# Side-chain replacements in a nanobody designed against a ferritin-like protein

The target was a ferritin-like domain-containing protein from Actinomycetota, and the sequence used may represent a single domain of it. The site lay on a helical surface that mixes nonpolar, polar and charged side chains. All structures and binding outcomes described here came from computation, not measurement.

Target sequence: MASRRHLYDIFNQFLRLARTAKLQYEQHLTDIDHEPAQSILANIINEENQHIQWLVTGIEDAGGIPAADHYDTVNPEVFEHMMRANYDLESQIVSEYELHLEEIWDPQLRALAEVILKQARSHKEEFRGLLEDFGTDELMDETG

Starting nanobody (VHH, 112 residues): EVQLVESGGGLVQAGGSLRLSCVASGIIVENSFLAWYRQPPGNERDWVATILEDMKTYADSVKGRFTVSRDNAKNTLYLQMNSLEPEDTATYYCWDFPNRIWGQGTLVTVSS

This is the structural model for those sequences.
Amino acid sequence: MASRRHLYDIFNQFLRLARTAKLQYEQHLTDIDHEPAQSILANIINEENQHIQWLVTGIEDAGGIPAADHYDTVNPEVFEHMMRANYDLESQIVSEYELHLEEIWDPQLRALAEVILKQARSHKEEFRGLLEDFGTDELMDETG
Amino acid sequence: EVQLVESGGGLVQAGGSLRLSCVASGIIVENSFLAWYRQPPGNERDWVATILEDMKTYADSVKGRFTVSRDNAKNTLYLQMNSLEPEDTATYYCWDFPNRIWGQGTLVTVSS
């Protein structure tokens, strides 16, 4: 029975999302002129590279072949629309991990998924903060 | 180059305690996906514990007796082993998951 095959199929979905996020954020980083957002994107890109490495290793350990492809990126020309697209992508990533988390019984792979989920939630909040700075009269009260 | 060096193994009586160390170079332990494995004499390596970020997980056979931790200033991973049993006798290895690097191991012998 293919429970291990199902596991690496789940992780390949995660990997495609991580590759998509890395590519999308890299394009936005080169296109924007907003230094706080540049710093946030650079840090998130570094974390996505780490996620990709972990996911590749995890898929191989589960007996699978890591996917090399990714989903379509979203690359609007307006800064606010870029940050919205990034927020939406992180929201999709969070949803995918939450959907499958209970199916991941392997202790090392479960720990990997939980850490990536925690970081994706953090990324989502960073993009939300950038949107609020741009789209409202006041900042989120996070820095005091 | 990633290197992991275990130490702290030795002979201990049943019910005793040991603390194993894994000193790392070429990686930063704080950010790393690390695990302890053990290989009982004549057997395959068994997973013992994993640490990644704030997440710590343990094999059922060691829960409540073993604790994994880090000292970031010393770039060192620890395994505190309490209430040792003869079945804990093994060579203990630390493992760097992403780079697939093992340490050389440290022998723990628990006598009856």
């Amino acid at each position: 029975m293919a429970s291990r095959r199902h596991l690496y199929d789940i992780f390949n979905q995660f990997l495609r999302l991580a590759r998509t996020a890395k590519l999308q954020y890299e394009q936005h980083l080169t296109d924007i002129d907003h230094e706080p957002a540049q710093s946030i994107l650079a840090n998130i890109i570094n974390e996505e590279n780490q996620h990709i490495q972990w996911l590749v290793t995890g898929i191989e350990d589960a007996g699978g072949i890591p996917a090399a492809d990714h989903y379509d990126t979203v690359n609007p020309e307006v800064f606010e629309h870029m940050m919205r697209a990034n927020y939406d992508l992180e929201s999709q990533i969070v949803s995918e991990y939450e959907l499958h988390l209970e199916e991941i019984w392997d202790p090392q792979l479960r720990a990997l998924a939980e850490v990536i989920l925690k970081q994706a939630r953090s990324h989502k909040e960073e993009f939300r903060g950038l949107l609020e700075d741009f789209g409202t009269d006041e900042l989120m009260d996070e820095t005091g | 180059e990633v290197q992991l060096v275990e130490s702290g193994g030795g002979l201990v009586q049943a019910g005793g305690s040991l603390r194993l160390s894994c000193v790392a170079s070429g990686i930063i332990v704080e950010n790393s996906f690390l695990a302890w494995y053990r290989q009982p004499p004549g057997n395959e390596r068994d997973w013992v514990a994993t640490i990644l970020e704030d997440m710590k997980t343990y094999a059922d056979s060691v829960k409540g007796r073993f604790t994994v931790s880090r000292d970031n200033a010393k770039n060192t991973l620890y395994l505190q082993m309490n209430s040792l049993e003869p079945e804990d006798t093994a060579t203990y290895y630390c493992w760097d998951f992403p780079n697939r690097i093992w340490g050389q191991g440290t022998l723990v012998t628990v006598s009856s």

Residues were numbered sequentially along each chain, not by an antibody scheme. In the starting model, binder F33 in CDR1 and framework residues Y37 and W47 met the target around P107, Q108 and L112. CDR2 lay against target W54, E114, V115 and Q119, while CDR3 reached target Q53, W54, T57, E60 and D61. Each design was made by replacing residues in the best binder so far, called the parent, and was compared with it.

## T50->Y/F97->K

Predicted affinity decreased sharply with T50->Y/F97->K, and the starting design remained the parent. Binder T50 in CDR2 had grazed target Q108, and F97 in CDR3 had rested on target T57. The variant could not be placed reliably. Either a bulky tyrosine or the exchange of a packing ring for a charge could have been responsible.

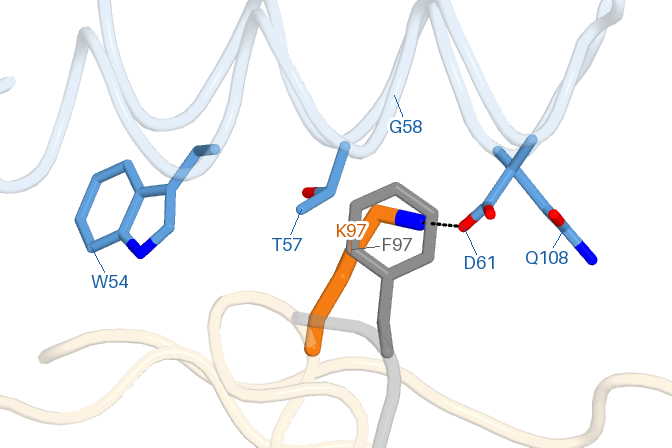
F97->K near target W54, T57, G58, D61 and Q108, with the old side chain in gray, the new one in orange and target residues in blue. The close-ups each come from a single predicted structure, whose polar contacts are dashed; the text counts only contacts that most of the models share.

## E53->L/P98->Q

E53->L/P98->Q made the modelled interaction much stronger, and this design became the parent. In CDR2, L53 gave up the glutamate's hydrogen bond to target Q119 but stayed against target V115, a plausibly better partner for a nonpolar side chain. In CDR3, proline had packed against target Q53 and W54; Q98 kept the Q53 contact and added a hydrogen bond to target T57. Binder T50 also gained a hydrogen bond to target Q108. The contributions of the two replacements were not separated.

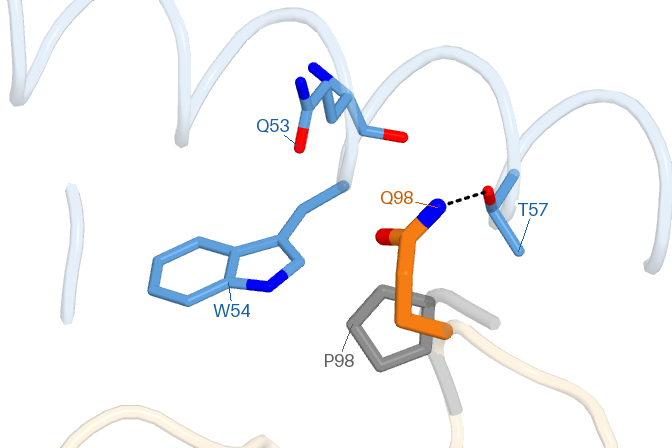
P98->Q beside target Q53, W54 and T57.

## L52->F/T57->A

The CDR2 pair L52->F/T57->A caused a large decrease in predicted affinity and was discarded. Binder L52 had contacted target W54, L112 and V115, whereas F52 missed L112. Binder A57 lost the threonine's faint contact with target A111 and E114, and binder M55 shifted from target E114 to A111. The rigid ring may have fitted this nonpolar patch poorly, although the alanine could also have contributed.

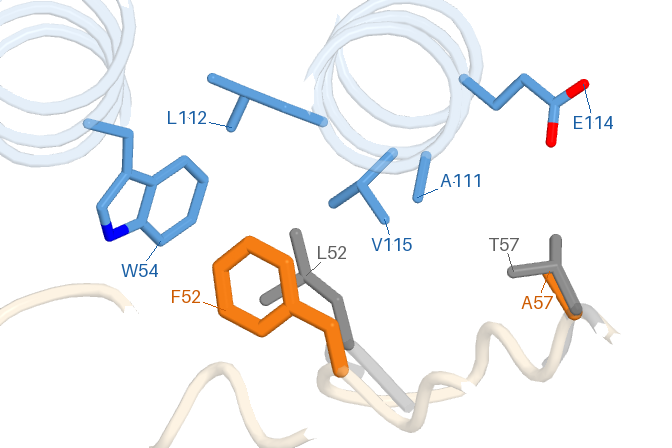
L52->F/T57->A with target W54, A111, L112, E114 and V115.

## A35->R/T57->F/R100->S

With A35->R/T57->F/R100->S, the modelled interaction became far weaker, and the parent was kept. No dependable binding mode emerged. Binder A35 in CDR1 had only brushed target Q108, as binder T57 had target A111 and E114, so much larger residues may have crowded these positions. Serine also removed the salt bridges from binder R100 in CDR3 to target E60 and D61.

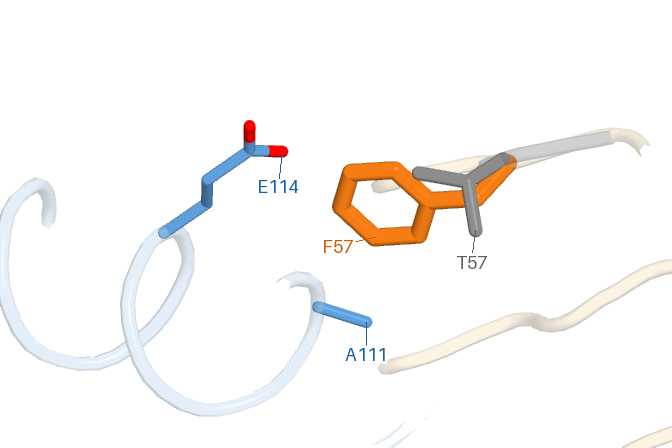
T57->F laid onto the parent's pose, near target A111 and E114.

## A35->K/T50->V

A35->K/T50->V also decreased predicted affinity greatly and was not retained. Binder T50 had hydrogen-bonded to target Q108 and packed against A111, and valine lacks the hydroxyl for that bond. Lysine put a long, charged chain where alanine had sat near target Q108, which may have been costly to bury. The variant's placement was too uncertain to distinguish these explanations.

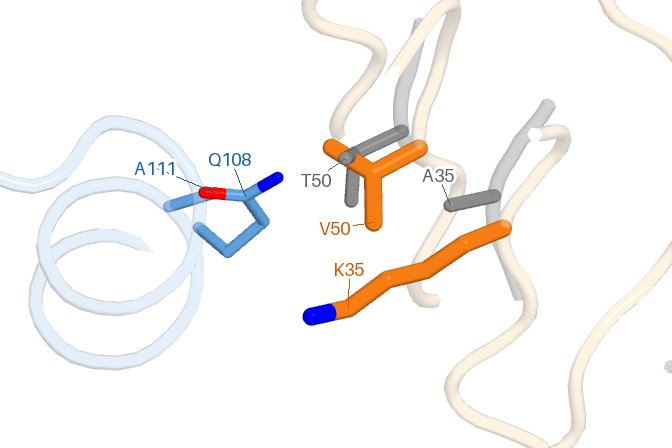
A35->K/T50->V near target Q108 and A111.

## L53->W

The single replacement L53->W made the modelled interaction much weaker, so leucine stayed. Tryptophan lay against target Q119 instead of V115. Binder F33 lost contact with target Q108, and the salt bridge between binder D54 and target K118 disappeared. New contacts from binder M55, F97 and R100 did not compensate. The indole was probably too large for the leucine's place and disturbed its neighbours.

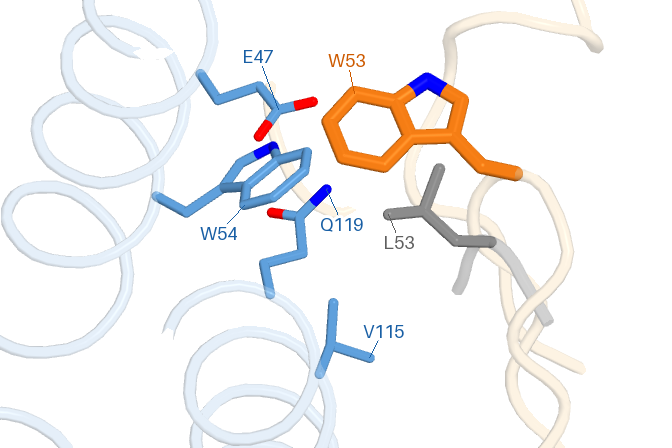
L53->W with target W54, V115 and Q119.

## F33->Y/D54->L

A steep decrease in predicted affinity followed F33->Y/D54->L, which gave no reliable complex and was dropped. Binder F33 had packed against target W54, Q108 and L112, where an added hydroxyl might have been hard to accommodate. Leucine at binder position 54 in CDR2 could not reproduce the aspartate's salt bridge to target K118. Either replacement might have accounted for the result.

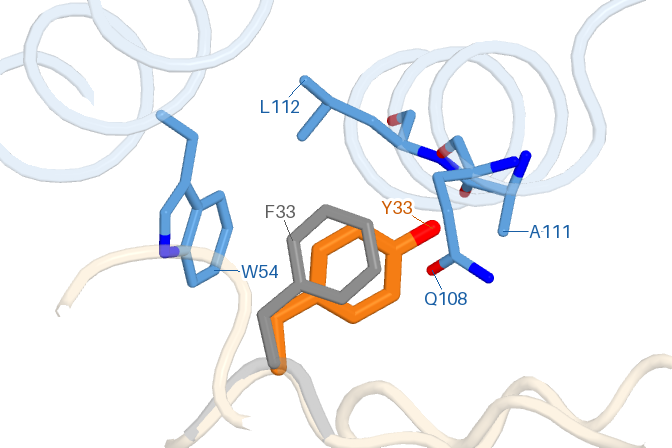
F33->Y laid onto the parent's pose, among target W54, Q108, A111 and L112.

## D54->E

D54->E left predicted affinity essentially unchanged, and the parent kept its aspartate. Binder E54 formed the same salt bridge to target K118. This suggested that the flexible lysine could accommodate either length of acidic side chain.

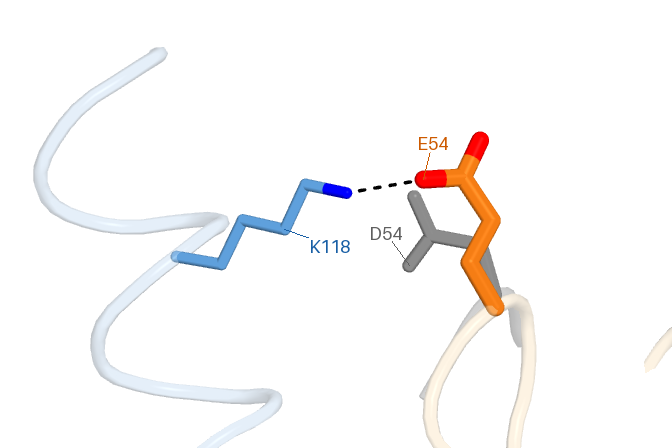
D54->E beside target K118.

## M55->N/R100->E

The modelled interaction was far weaker after M55->N/R100->E, and neither replacement was carried forward. Binder M55 in CDR2 had lain across target E114 and V115, which the shorter, polar asparagine was less suited to cover. At binder position 100, an acid took the place of the arginine that had paired with target E60 and D61. Repulsion was therefore likely, but the variant had no trustworthy pose in which to check it.

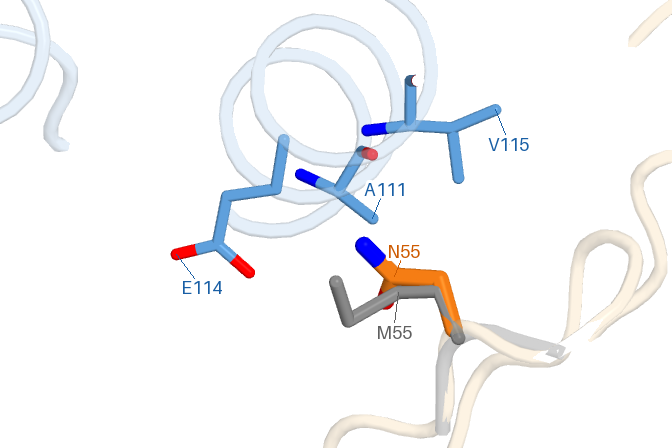
M55->N laid onto the parent's pose, near target A111, E114 and V115.

## N31->R

Predicted affinity stayed about the same with N31->R, which was not adopted. Both side chains at this CDR1 position only skimmed target W54, consistent with a location at the rim of the interface. The hydrogen bond from binder Y37 to target Q108 was lost without an evident penalty.

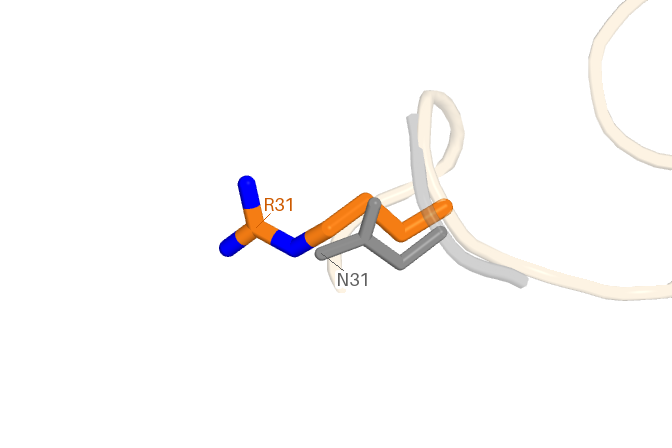
N31->R, with no target residue close enough to be drawn.

## L53->M/D54->N

L53->M/D54->N weakened the modelled interaction severely, leaving the parent in place. No convincing pose was obtained. Methionine substituted a more flexible chain for the leucine on target V115, while asparagine kept the aspartate's shape without the charge that paired with target K118. Together with the earlier designs at binder position 54, this pointed to a need for an acid, although the methionine's effect was not isolated.

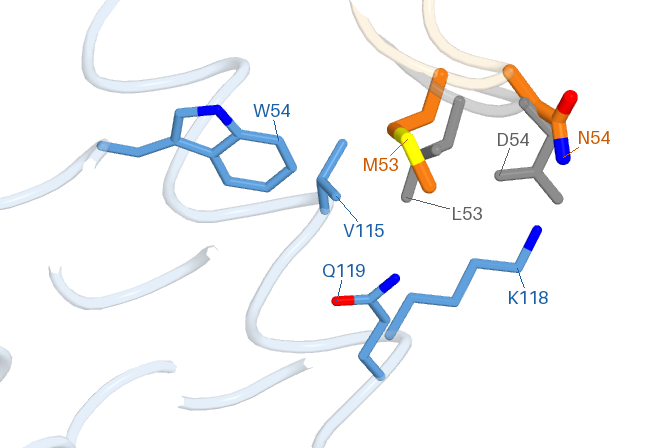
L53->M/D54->N with target W54, V115, K118 and Q119.

## T50->Q/R100->N

Predicted affinity decreased with T50->Q/R100->N, and the design was set aside. Binder Q50 kept a hydrogen bond to target Q108 and added one to the backbone of P107, but no longer packed against A111. Binder N100 had no lasting target contact, so the salt bridges to E60 and D61 were gone. Binder D54 also lost target K118, and binder F97 traded target W54 for L112. The lost charge pairs probably outweighed the new hydrogen bond.

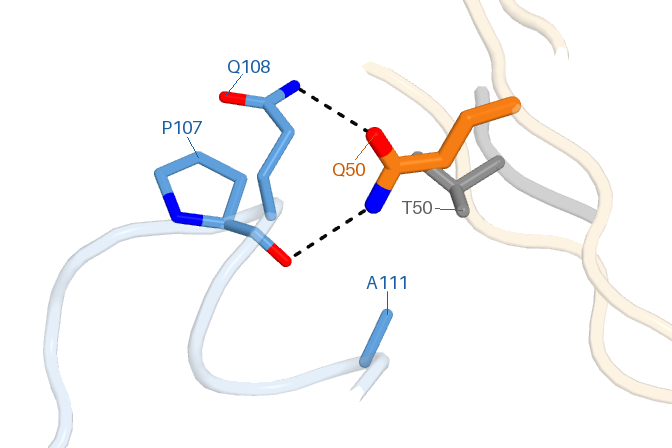
T50->Q beside target P107, Q108 and A111.

## L52->I

L52->I increased predicted affinity and gave a new parent. Like leucine, isoleucine packed against target W54 and V115, but in this model it contacted A111 instead of L112. The two residues are isomers, so the gain probably reflected shape, with the branch nearer the backbone fitting this nonpolar patch more closely.

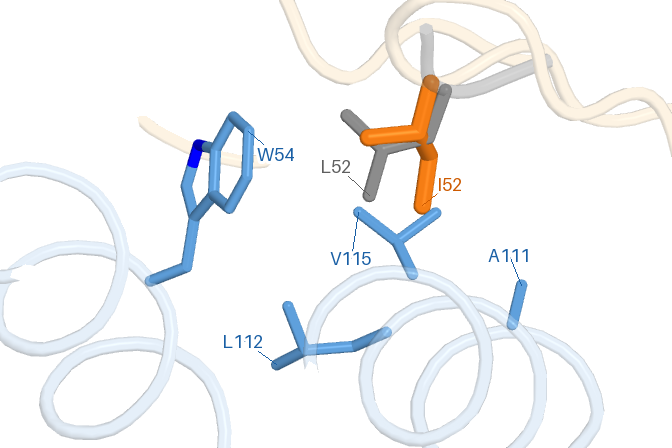
L52->I among target W54, A111, L112 and V115.

## T50->I/M55->K/T57->V

The modelled interaction grew stronger with T50->I/M55->K/T57->V, and all three CDR2 replacements were carried forward. Binder I50 exchanged the hydrogen bond to target Q108 for packing against P107 and Q108, while binder W95 picked up a hydrogen bond to that glutamine. The threonine hydroxyl was thus dispensable in this setting. Binder K55 preserved the methionine's packing on target E114 and V115 and added a salt bridge to E114, a plausible source of gain. Binder V57 remained marginal, just reaching target A111. No replacement could be credited alone.

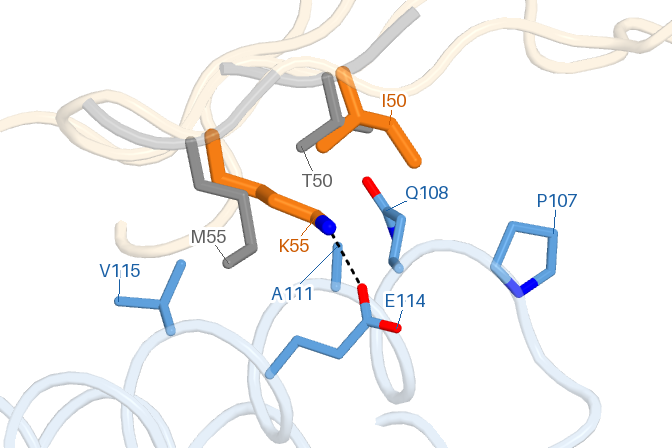
T50->I/M55->K with target P107, Q108, A111, E114 and V115.

## A35->I/K55->R

A35->I/K55->R produced an increase in predicted affinity, and the design became the parent. Binder I35 packed against target Q108, which alanine had hardly reached. Since the designs with lysine or arginine here had fared poorly, the position seemed to accept added bulk if it was compact and uncharged. Binder R55 retained the salt bridge to target E114 and the contact with V115, while the hydrogen bond from binder W95 to target Q108 was lost. The new packing offered the clearer explanation, but it was not tested separately.

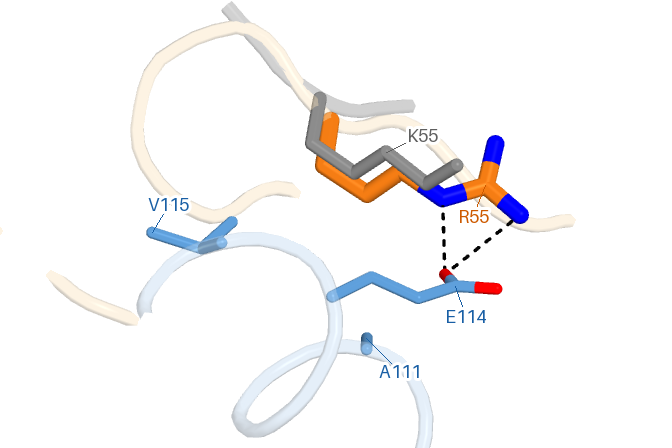
K55->R beside target A111, E114 and V115.

## N31->R/F33->V

N31->R/F33->V weakened the modelled interaction and was not kept. Binder position 31 stayed on the fringe of target Q50 and W54. Binder V33 still touched target W54 but fell short of Q108 and L112, both of which phenylalanine had reached. Binder L53 and Q98 also lost their contacts with target W54. Because N31->R alone had been neutral in an earlier parent, removal of the ring was the likelier cause.

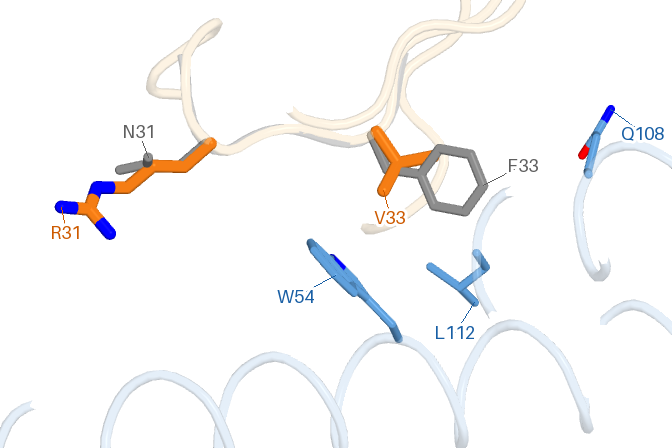
N31->R/F33->V with target W54, Q108 and L112.

## Final design

The best design overall was the one obtained with A35->I/K55->R. Relative to the start it carried A35->I/T50->I/L52->I/E53->L/M55->R/T57->V/P98->Q. Its predicted affinity was far higher, and its interface was modelled with confidence.

Final nanobody: EVQLVESGGGLVQAGGSLRLSCVASGIIVENSFLIWYRQPPGNERDWVAIIILDRKVYADSVKGRFTVSRDNAKNTLYLQMNSLEPEDTATYYCWDFQNRIWGQGTLVTVSS

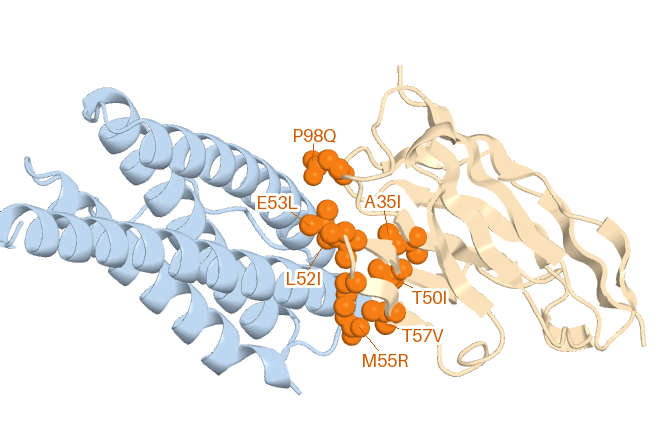
The final complex, with the target in pale blue, the binder in pale orange and side chains that differ from the start as orange spheres.

## What the predictions favored at this site

The predictions favored closely fitted nonpolar side chains over target W54, A111, L112 and V115, supplied by binder F33, I52 and L53. Around target P107 and Q108, they favored compact aliphatic residues at binder positions 35 and 50, alongside packing from W47 and a hydrogen bond from Y37. In CDR3, F97 covered target W54, T57 and G58, and Q98 hydrogen-bonded to target T57 and the backbone of W54.

Around this core, the preferred designs matched the target's charges. They had an acid at binder position 54 for target K118, a long basic residue at position 55 for target E114, and arginine at position 100 for target E60 and D61.

The models argued against removing those charge pairs, replacing F33, putting aromatic rings at binder positions 50, 52, 53 or 57, and placing a positive charge at position 35 or 97. Of these, only the penalty for tryptophan at position 53 was isolated; the others were inferred from designs with several replacements.